# Designing a nanobody against ribonuclease VapC

Our target is the bacterial ribonuclease VapC: MIVTDANQLIYLYVRGGALTDRVDAVFRRDGDWAAPYLWRSEVRNALARMIRDSRIAMGEACAVLANAETLLKNQEYLVASPDVLALAIQSGCTAYDCEYVALAEALDVPLVTEDRDVLRAFPARAVSPEQFVKGG

Our starting nanobody, numbered sequentially along the chain: QVQLVESGGGLVQAGGSLRLSCAASGSTGSVIVAGWYRQAPGKQRELVATISRSGTTRYADSVKGRFTISRDNAKNTVYLQMNSLKPEDTAVYYCRHNLRESPLFDEYWGQGTQVTVSS

Backbone model:
Amino acid sequence: MIVTDANQLIYLYVRGGALTDRVDAVFRRDGDWAAPYLWRSEVRNALARMIRDSRIAMGEACAVLANAETLLKNQEYLVASPDVLALAIQSGCTAYDCEYVALAEALDVPLVTEDRDVLRAFPARAVSPEQFVKGG
Amino acid sequence: QVQLVESGGGLVQAGGSLRLSCAASGSTGSVIVAGWYRQAPGKQRELVATISRSGTTRYADSVKGRFTISRDNAKNTVYLQMNSLKPEDTAVYYCRHNLRESPLFDEYWGQGTQVTVSS
Repeated sequence: MIVTDANQLIYLYVRGGALTDRVDAVFRRDGDWAAPYLWRSEVRNALARMIRDSRIAMGEACAVLANAETLLKNQEYLVASPDVLALAIQSGCTAYDCEYVALAEALDVPLVTEDRDVLRAFPARAVSPEQFVKGG
Repeated sequence: QVQLVESGGGLVQAGGSLRLSCAASGSTGSVIVAGWYRQAPGKQRELVATISRSGTTRYADSVKGRFTISRDNAKNTVYLQMNSLKPEDTAVYYCRHNLRESPLFDEYWGQGTQVTVSS
């Protein structure tokens, strides 16, 4: 089991390029993904920007959300607010990013992310897609 | 009330084998991840192995190839098969479950079982 961030869900279902190739390799290695409920708000926000930029249509964006909801069926979790706040204060990362870190800490599983600030702040917990695929 | 009961610990010679069991009793939600941890005297508790609800396993580097985690969903039991045991494996072994409890999830720990590996 891994925790994923919102960007990995975008790369998986908004197809294209090296980011999709890397996330496909992560999924092939471990298809058991978890996320905090915050993923919904973050994916919605990213898709809204992509619609405004004419990168995708409304129907495609809704399909991406439906696919991500299916993948994460019964794999969405609330995290304890004190844990999120402690991680944010210790690391200087946003509370949003620290929700994903807090979930991975509480389950004692890897967080797979391309976010360089998260990778730098949490090197024992967070791994890049490349590191995850090679380390296994 | 959820209870985790560990068994199968004891004294074994180096190179020997033990099988630890962790039985869950009471009302249980969905298992998210289950695992085994160990703590040697004067050391911090460390992860040994985990198994997810889908059966994906992870191991500490120090036990890869020697230890195998498994589960029996019908018995609500998680196992740790420990082969080629070394004196360095001497510790109290704890099982841990994360269970989904709406709207949160909780962790549960067993009482610990002593494993002692003699040279």

Every structure here is computed, and every verdict on binding comes from a prediction of the interface rather than a measurement.

## 1. R100P + F105Y

We begin with R100P + F105Y in CDR3, a pair predicted to be deleterious. Proline removes a charge and tyrosine adds a hydroxyl, but neither the start nor the mutant docks convincingly, so contacts cannot tell us why. The start remains our working design.

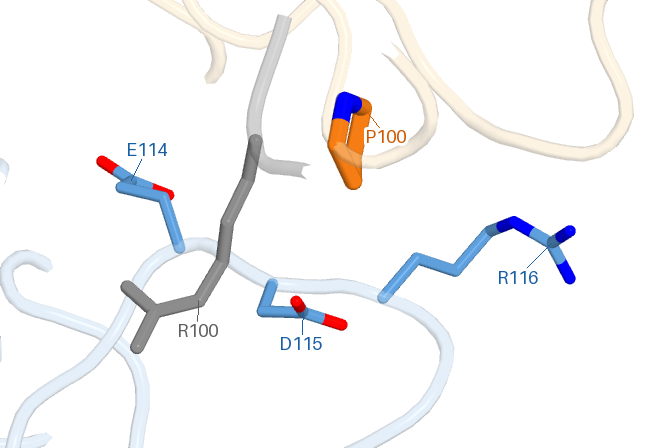
R100P near target Glu114, Asp115 and Arg116, with the old binder overlaid on the new pose, the old side chain gray, the new one orange and target residues blue. These views use one predicted model apiece and draw its polar contacts as dashes; the description keeps to bonds found in a majority of the models.

## 2. R58Y

R58Y, in CDR2, is also predicted to be deleterious. An aromatic ring replaces a flexible, charged side chain, again with no dependable pose to interpret. We keep Arg58.

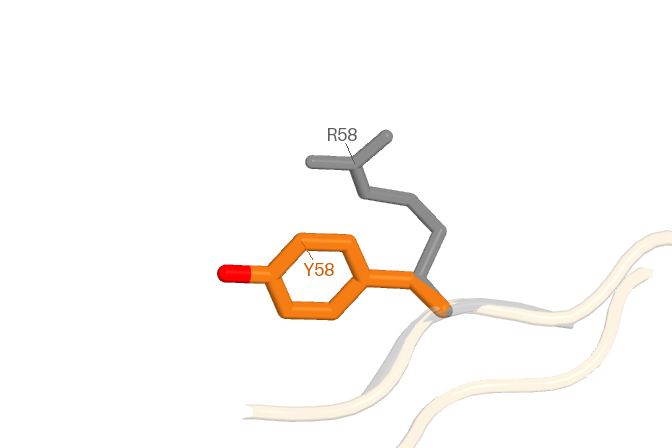
R58Y, with the old binder overlaid on the new pose and no target residue close enough to draw.

## 3. I32D + T56W + F105R

For I32D + T56W + F105R, one change in each loop, the prediction is deleterious. Two hydrophobic residues become charged and a small one becomes bulky. The placement is still uncertain, and we stay with the start.

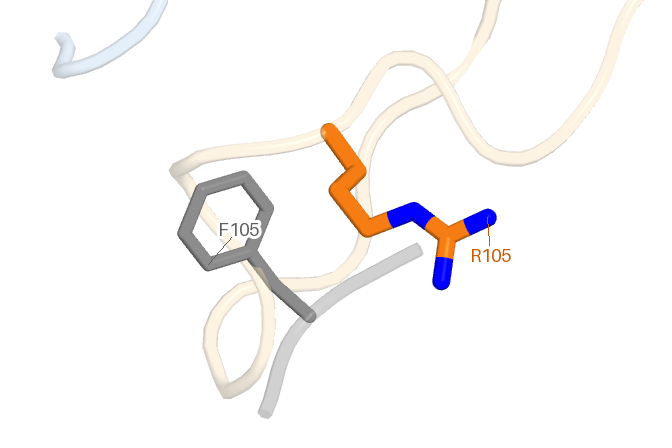
F105R, with the old binder overlaid on the new pose and no target residue within drawing range.

## 4. T56S + R100E + P103G

T56S + R100E + P103G is predicted to be beneficial, and now we have a pose to read. In CDR2, Ser56 hydrogen-bonds to the target's Asp30 and Met1 backbone and rests against its Asp32. In CDR3, Glu100 lies against target Tyr77, while Gly103 makes a backbone-to-backbone hydrogen bond with target Leu78.

Proline has no amide hydrogen and restricts the backbone, so glycine may help the chains pair up, though we cannot credit any one change. This mutant becomes the working design.

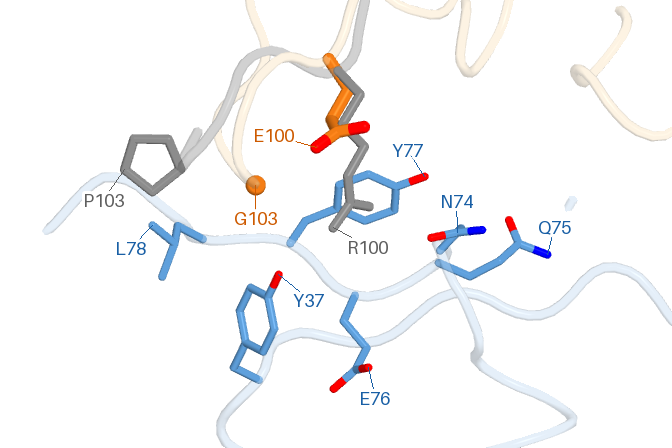
R100E and P103G beside target Asn74, Gln75, Glu76, Tyr77 and Leu78.

## 5. R58I + F105Y

R58I + F105Y is predicted to be strongly deleterious, and the pose becomes unreliable. In the working design, Arg58 hydrogen-bonds to the target's Asp108 backbone and leans on its Pro110, while Phe105 sits among target Tyr77, Leu103, Ala106 and Leu107. Isoleucine cannot make that bond, and tyrosine brings a hydroxyl to a largely hydrophobic patch. Either could be responsible, and we keep neither.

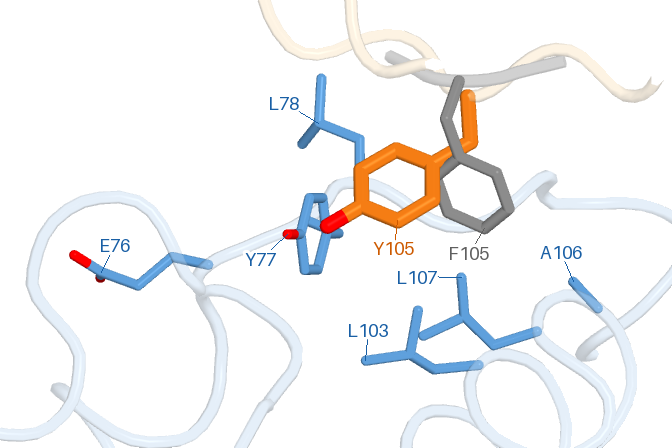
F105Y overlaid on the earlier pose, near target Tyr77, Leu103, Ala106 and Leu107.

## 6. S56L + N98S

With S56L + N98S we get another strongly deleterious prediction, and no trustworthy docking. Leucine lacks the hydroxyl that suits Ser56 to its polar surroundings. In CDR3, serine may be too short to replace Asn98, which bonds to the target's Ala106 backbone and touches its Leu107. Both changes are discarded.

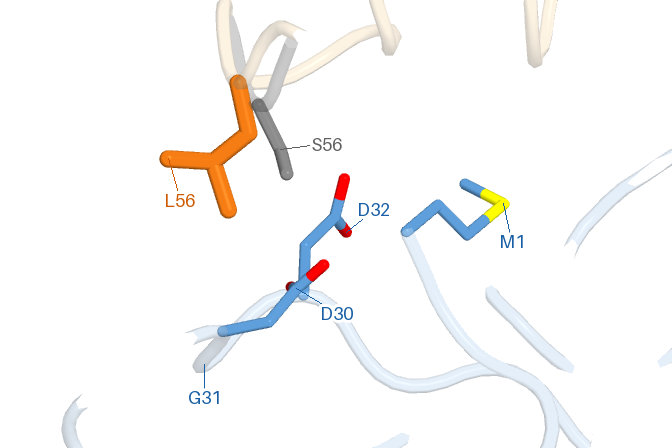
S56L beside target Met1, Asp30, Gly31 and Asp32.

## 7. F105I

F105I, on its own, is predicted to be strongly beneficial. Isoleucine keeps phenylalanine's contacts with target Tyr77, Ala106 and Leu107 and gives up the one with Leu103. So the gain comes with no new partner; perhaps a compact, branched side chain fits this hydrophobic patch more comfortably than an aromatic ring. We carry Ile105 forward.

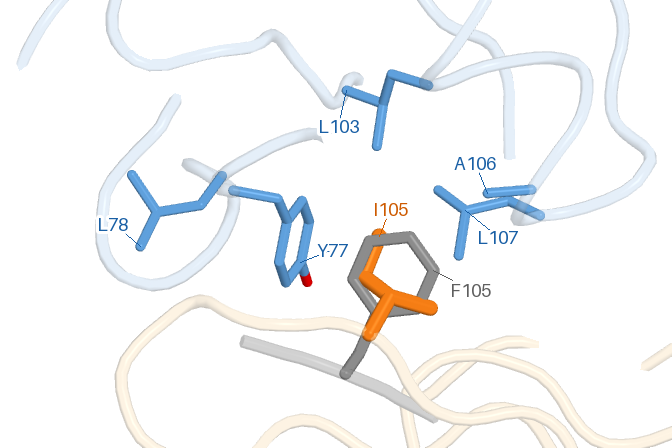
F105I among target Tyr77, Leu78, Leu103, Ala106 and Leu107.

## 8. S52T

Adding one methyl group in CDR2, with S52T, is predicted to be deleterious. Like serine, threonine touches target Met1 and hydrogen-bonds to target Asp32. But look at the binder's nearby Ser56: it trades its bonds to Asp30 and the Met1 backbone for one to Asp32. The extra bulk seems to disturb this polar network, so Ser52 stays.

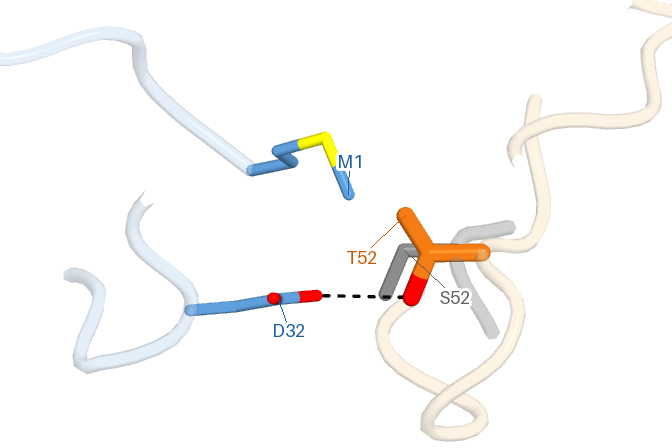
S52T next to target Met1 and Asp32.

## 9. S54R

The prediction for S54R, in the same loop, is beneficial. Serine hydrogen-bonds to target Asp32; arginine instead lies along the target's Asp32 and Gln75 and reaches the backbone of its Leu71 and Lys73. The binder's Arg53 also gains a bond to Gln75. A long side chain with several hydrogen-bond donors apparently suits these backbone carbonyls, even though framework Lys64 now approaches the like-charged target Arg29. Arg54 joins the working design.

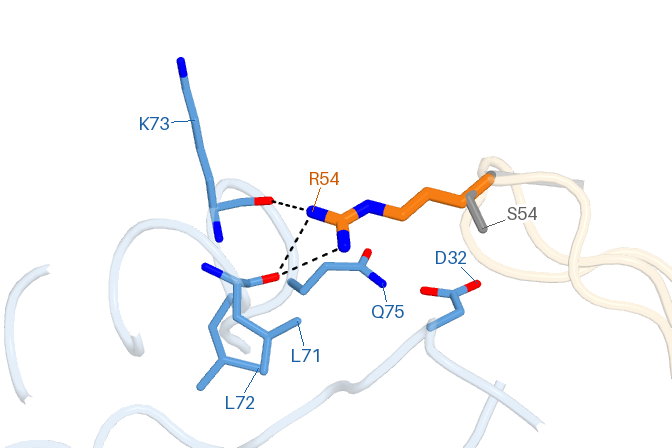
S54R with target Asp32, Leu71, Lys73 and Gln75.

## 10. L104Y + E107G

Back in CDR3, L104Y + E107G is predicted to be beneficial. Leucine touches only target Leu78, whereas the broader tyrosine covers Leu78, Val79 and Ala80. Binder position 107 makes no lasting contact before or after. Nearby, the binder's Arg96 and Asn98 release the target's Ala106 backbone, and Asn98 bonds to its Leu107 backbone instead.

The wider packing is a plausible explanation, but glycine may contribute by reshaping the loop. We adopt both.

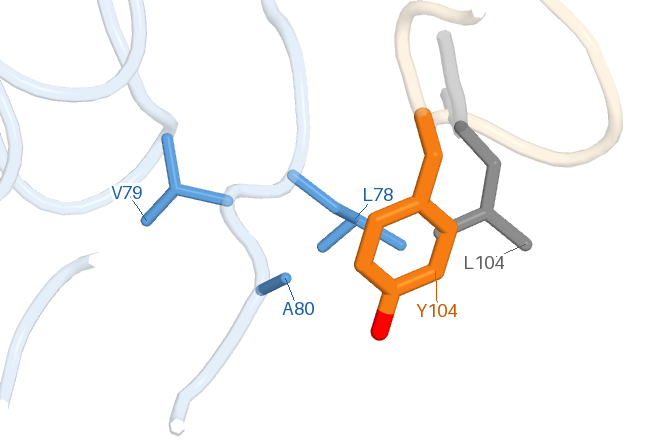
L104Y against target Leu78, Val79 and Ala80.

## 11. I32R + R53L + R54K

I32R + R53L + R54K comes out deleterious in the prediction. Arg53 hydrogen-bonds to the target's Gln75, Tyr77 and Asn74 backbone, and leucine loses all of that. Notice that the new Arg32 in CDR1 takes over those very bonds, but gives up isoleucine's packing on target Met1 and Leu107. Lys54 keeps only arginine's contact with target Asp32. Recovering the bonds from another position appears not to cover these losses, and the working design stands.

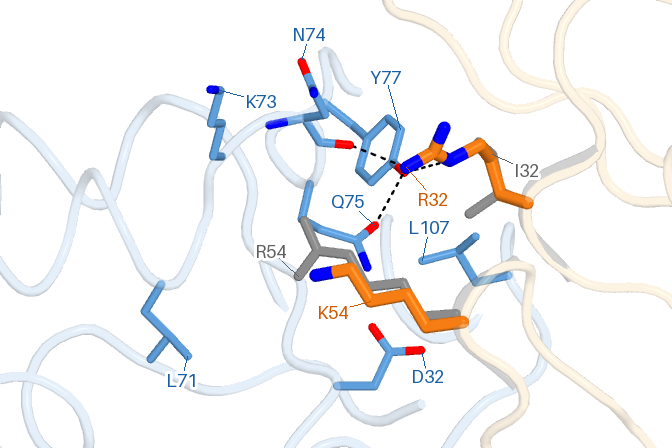
I32R and R54K near target Asp32, Lys73, Asn74, Gln75, Tyr77 and Leu107.

## 12. V33Y + R54Q + N98T

V33Y + R54Q + N98T is predicted to be strongly deleterious. In CDR1, Tyr33 adds target Leu107 to valine's partners, Met1 and Val109, but the binder's Ile32 and Ser52 lose Met1, which suggests crowding. Gln54 only grazes target Asn74 and Gln75, without arginine's backbone bond. Thr98 bonds to the target's Ala106 backbone in place of Leu107. We set this mutant aside, despite a new salt bridge from binder Arg58 to target Asp30.

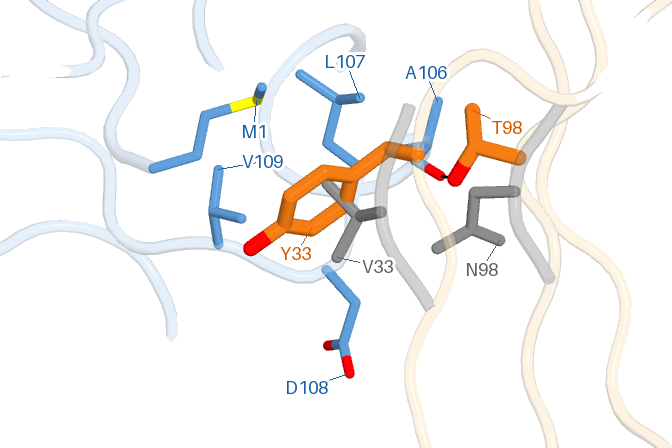
V33Y and N98T beside target Met1, Ala106, Leu107 and Val109.

## 13. S102G + I105P

For S102G + I105P, in CDR3, the predicted effect is deleterious. Position 102 merely brushes target Leu78 either way. Pro105 keeps target Tyr77 and Leu107 and exchanges Ala106 for Leu103, while the binder's Tyr104 loses target Ala80. A flexible glycine and a rigid proline may together alter how the loop lies, so we retain Ser102 and Ile105.

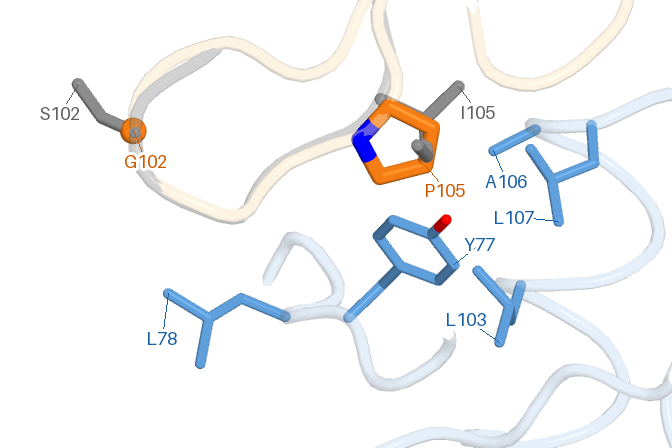
I105P and S102G near target Tyr77, Leu78, Leu103, Ala106 and Leu107.

## 14. V33N + R58T

V33N + R58T draws a strongly deleterious prediction. Asn33 gains a bond to the target's Leu107 backbone but loses valine's contact with Val109. The short Thr58 no longer reaches target Asp108 or Pro110. Elsewhere, binder Arg53 and Ser56 lose their bonds to target Gln75 and Asp30, respectively. One new bond seems poor compensation, and we drop both changes.

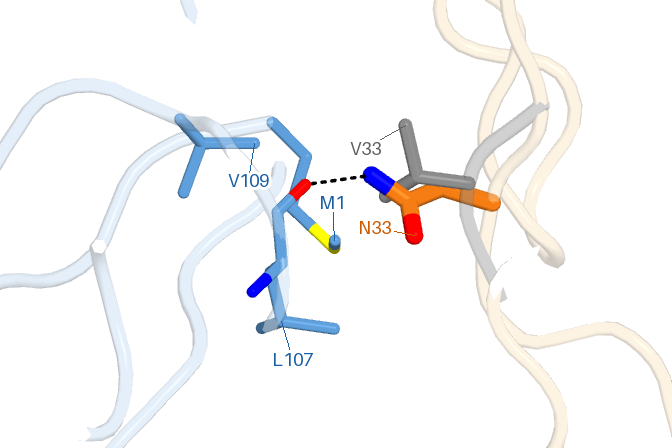
V33N with target Met1, Leu107 and Val109.

## 15. R54K + R58F + I105R

R54K + R58F + I105R is predicted to be strongly deleterious, leaving no credible pose. Both arginines that bond to the target's backbone are replaced, and a charge takes the place of the isoleucine on the hydrophobic patch. Any of these could matter; we keep none.

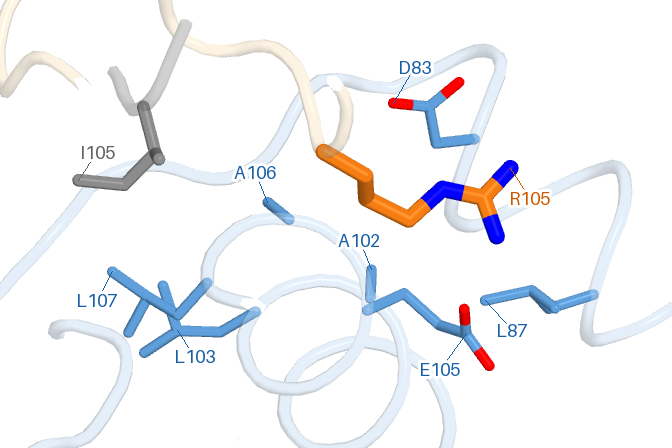
I105R overlaid on the earlier pose, near target Leu103, Ala106 and Leu107.

## 16. V33I + R53P + Y104V

The predicted effect of V33I + R53P + Y104V is strongly deleterious too, with the docking again uncertain. Isoleucine adds bulk beside target Met1 and Val109, proline cannot supply Arg53's hydrogen bonds, and valine is probably too small to span target Leu78 to Ala80. The working design is unchanged.

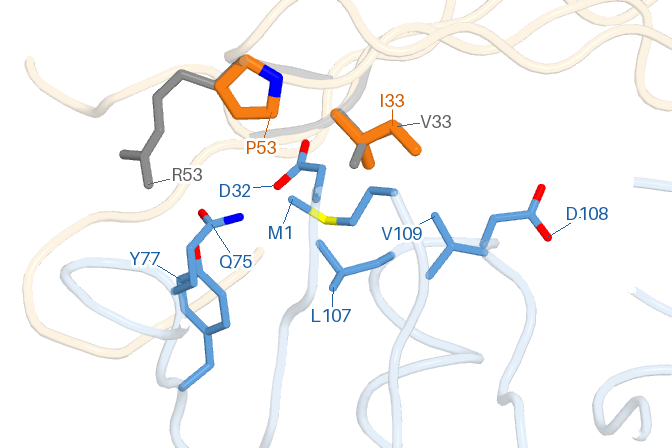
V33I and R53P overlaid on the earlier pose, near target Met1, Gln75, Tyr77 and Val109.

## What this target asks of a binder

Our best design is mutant 10, carrying S54R + T56S + R100E + P103G + L104Y + F105I + E107G. It has a confidently modelled interface and is predicted to bind far better than the start.

Its sequence: QVQLVESGGGLVQAGGSLRLSCAASGSTGSVIVAGWYRQAPGKQRELVATISRRGSTRYADSVKGRFTISRDNAKNTVYLQMNSLKPEDTAVYYCRHNLEESGYIDGYWGQGTQVTVSS

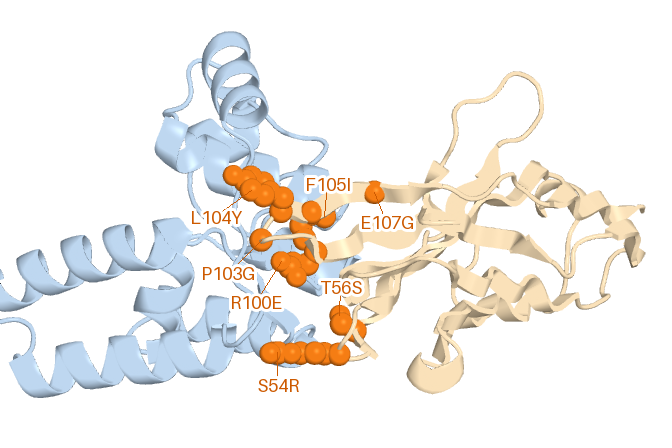
The final complex, with the target pale blue, the binder pale orange and side chains that differ from the start as orange spheres.

The predictions favor a compact hydrophobic residue at binder position 105, with isoleucine resting on the target's Tyr77, Ala106 and Leu107. Beside it, the preferred design pairs Gly103 with the target's Leu78 backbone and spreads Tyr104 over Leu78 to Ala80. The binder's aliphatic Ile32 and Val33 cover target Met1, and its Asn98 holds the target's Leu107 backbone.

In CDR2, they favor small serines at 52 and 56, next to the target's Asp30 and Asp32, and long hydrogen-bond donors at 53, 54 and 58, where arginines reach the target's backbone.

They disfavor extra bulk at binder positions 33, 52 and 56, removal of those arginines, and a charge or proline at 105. The evidence is firmest for Ile105, Arg54 and Ser52, each tested alone in a well-defined pose; the other preferences are largely inferred from changes made together.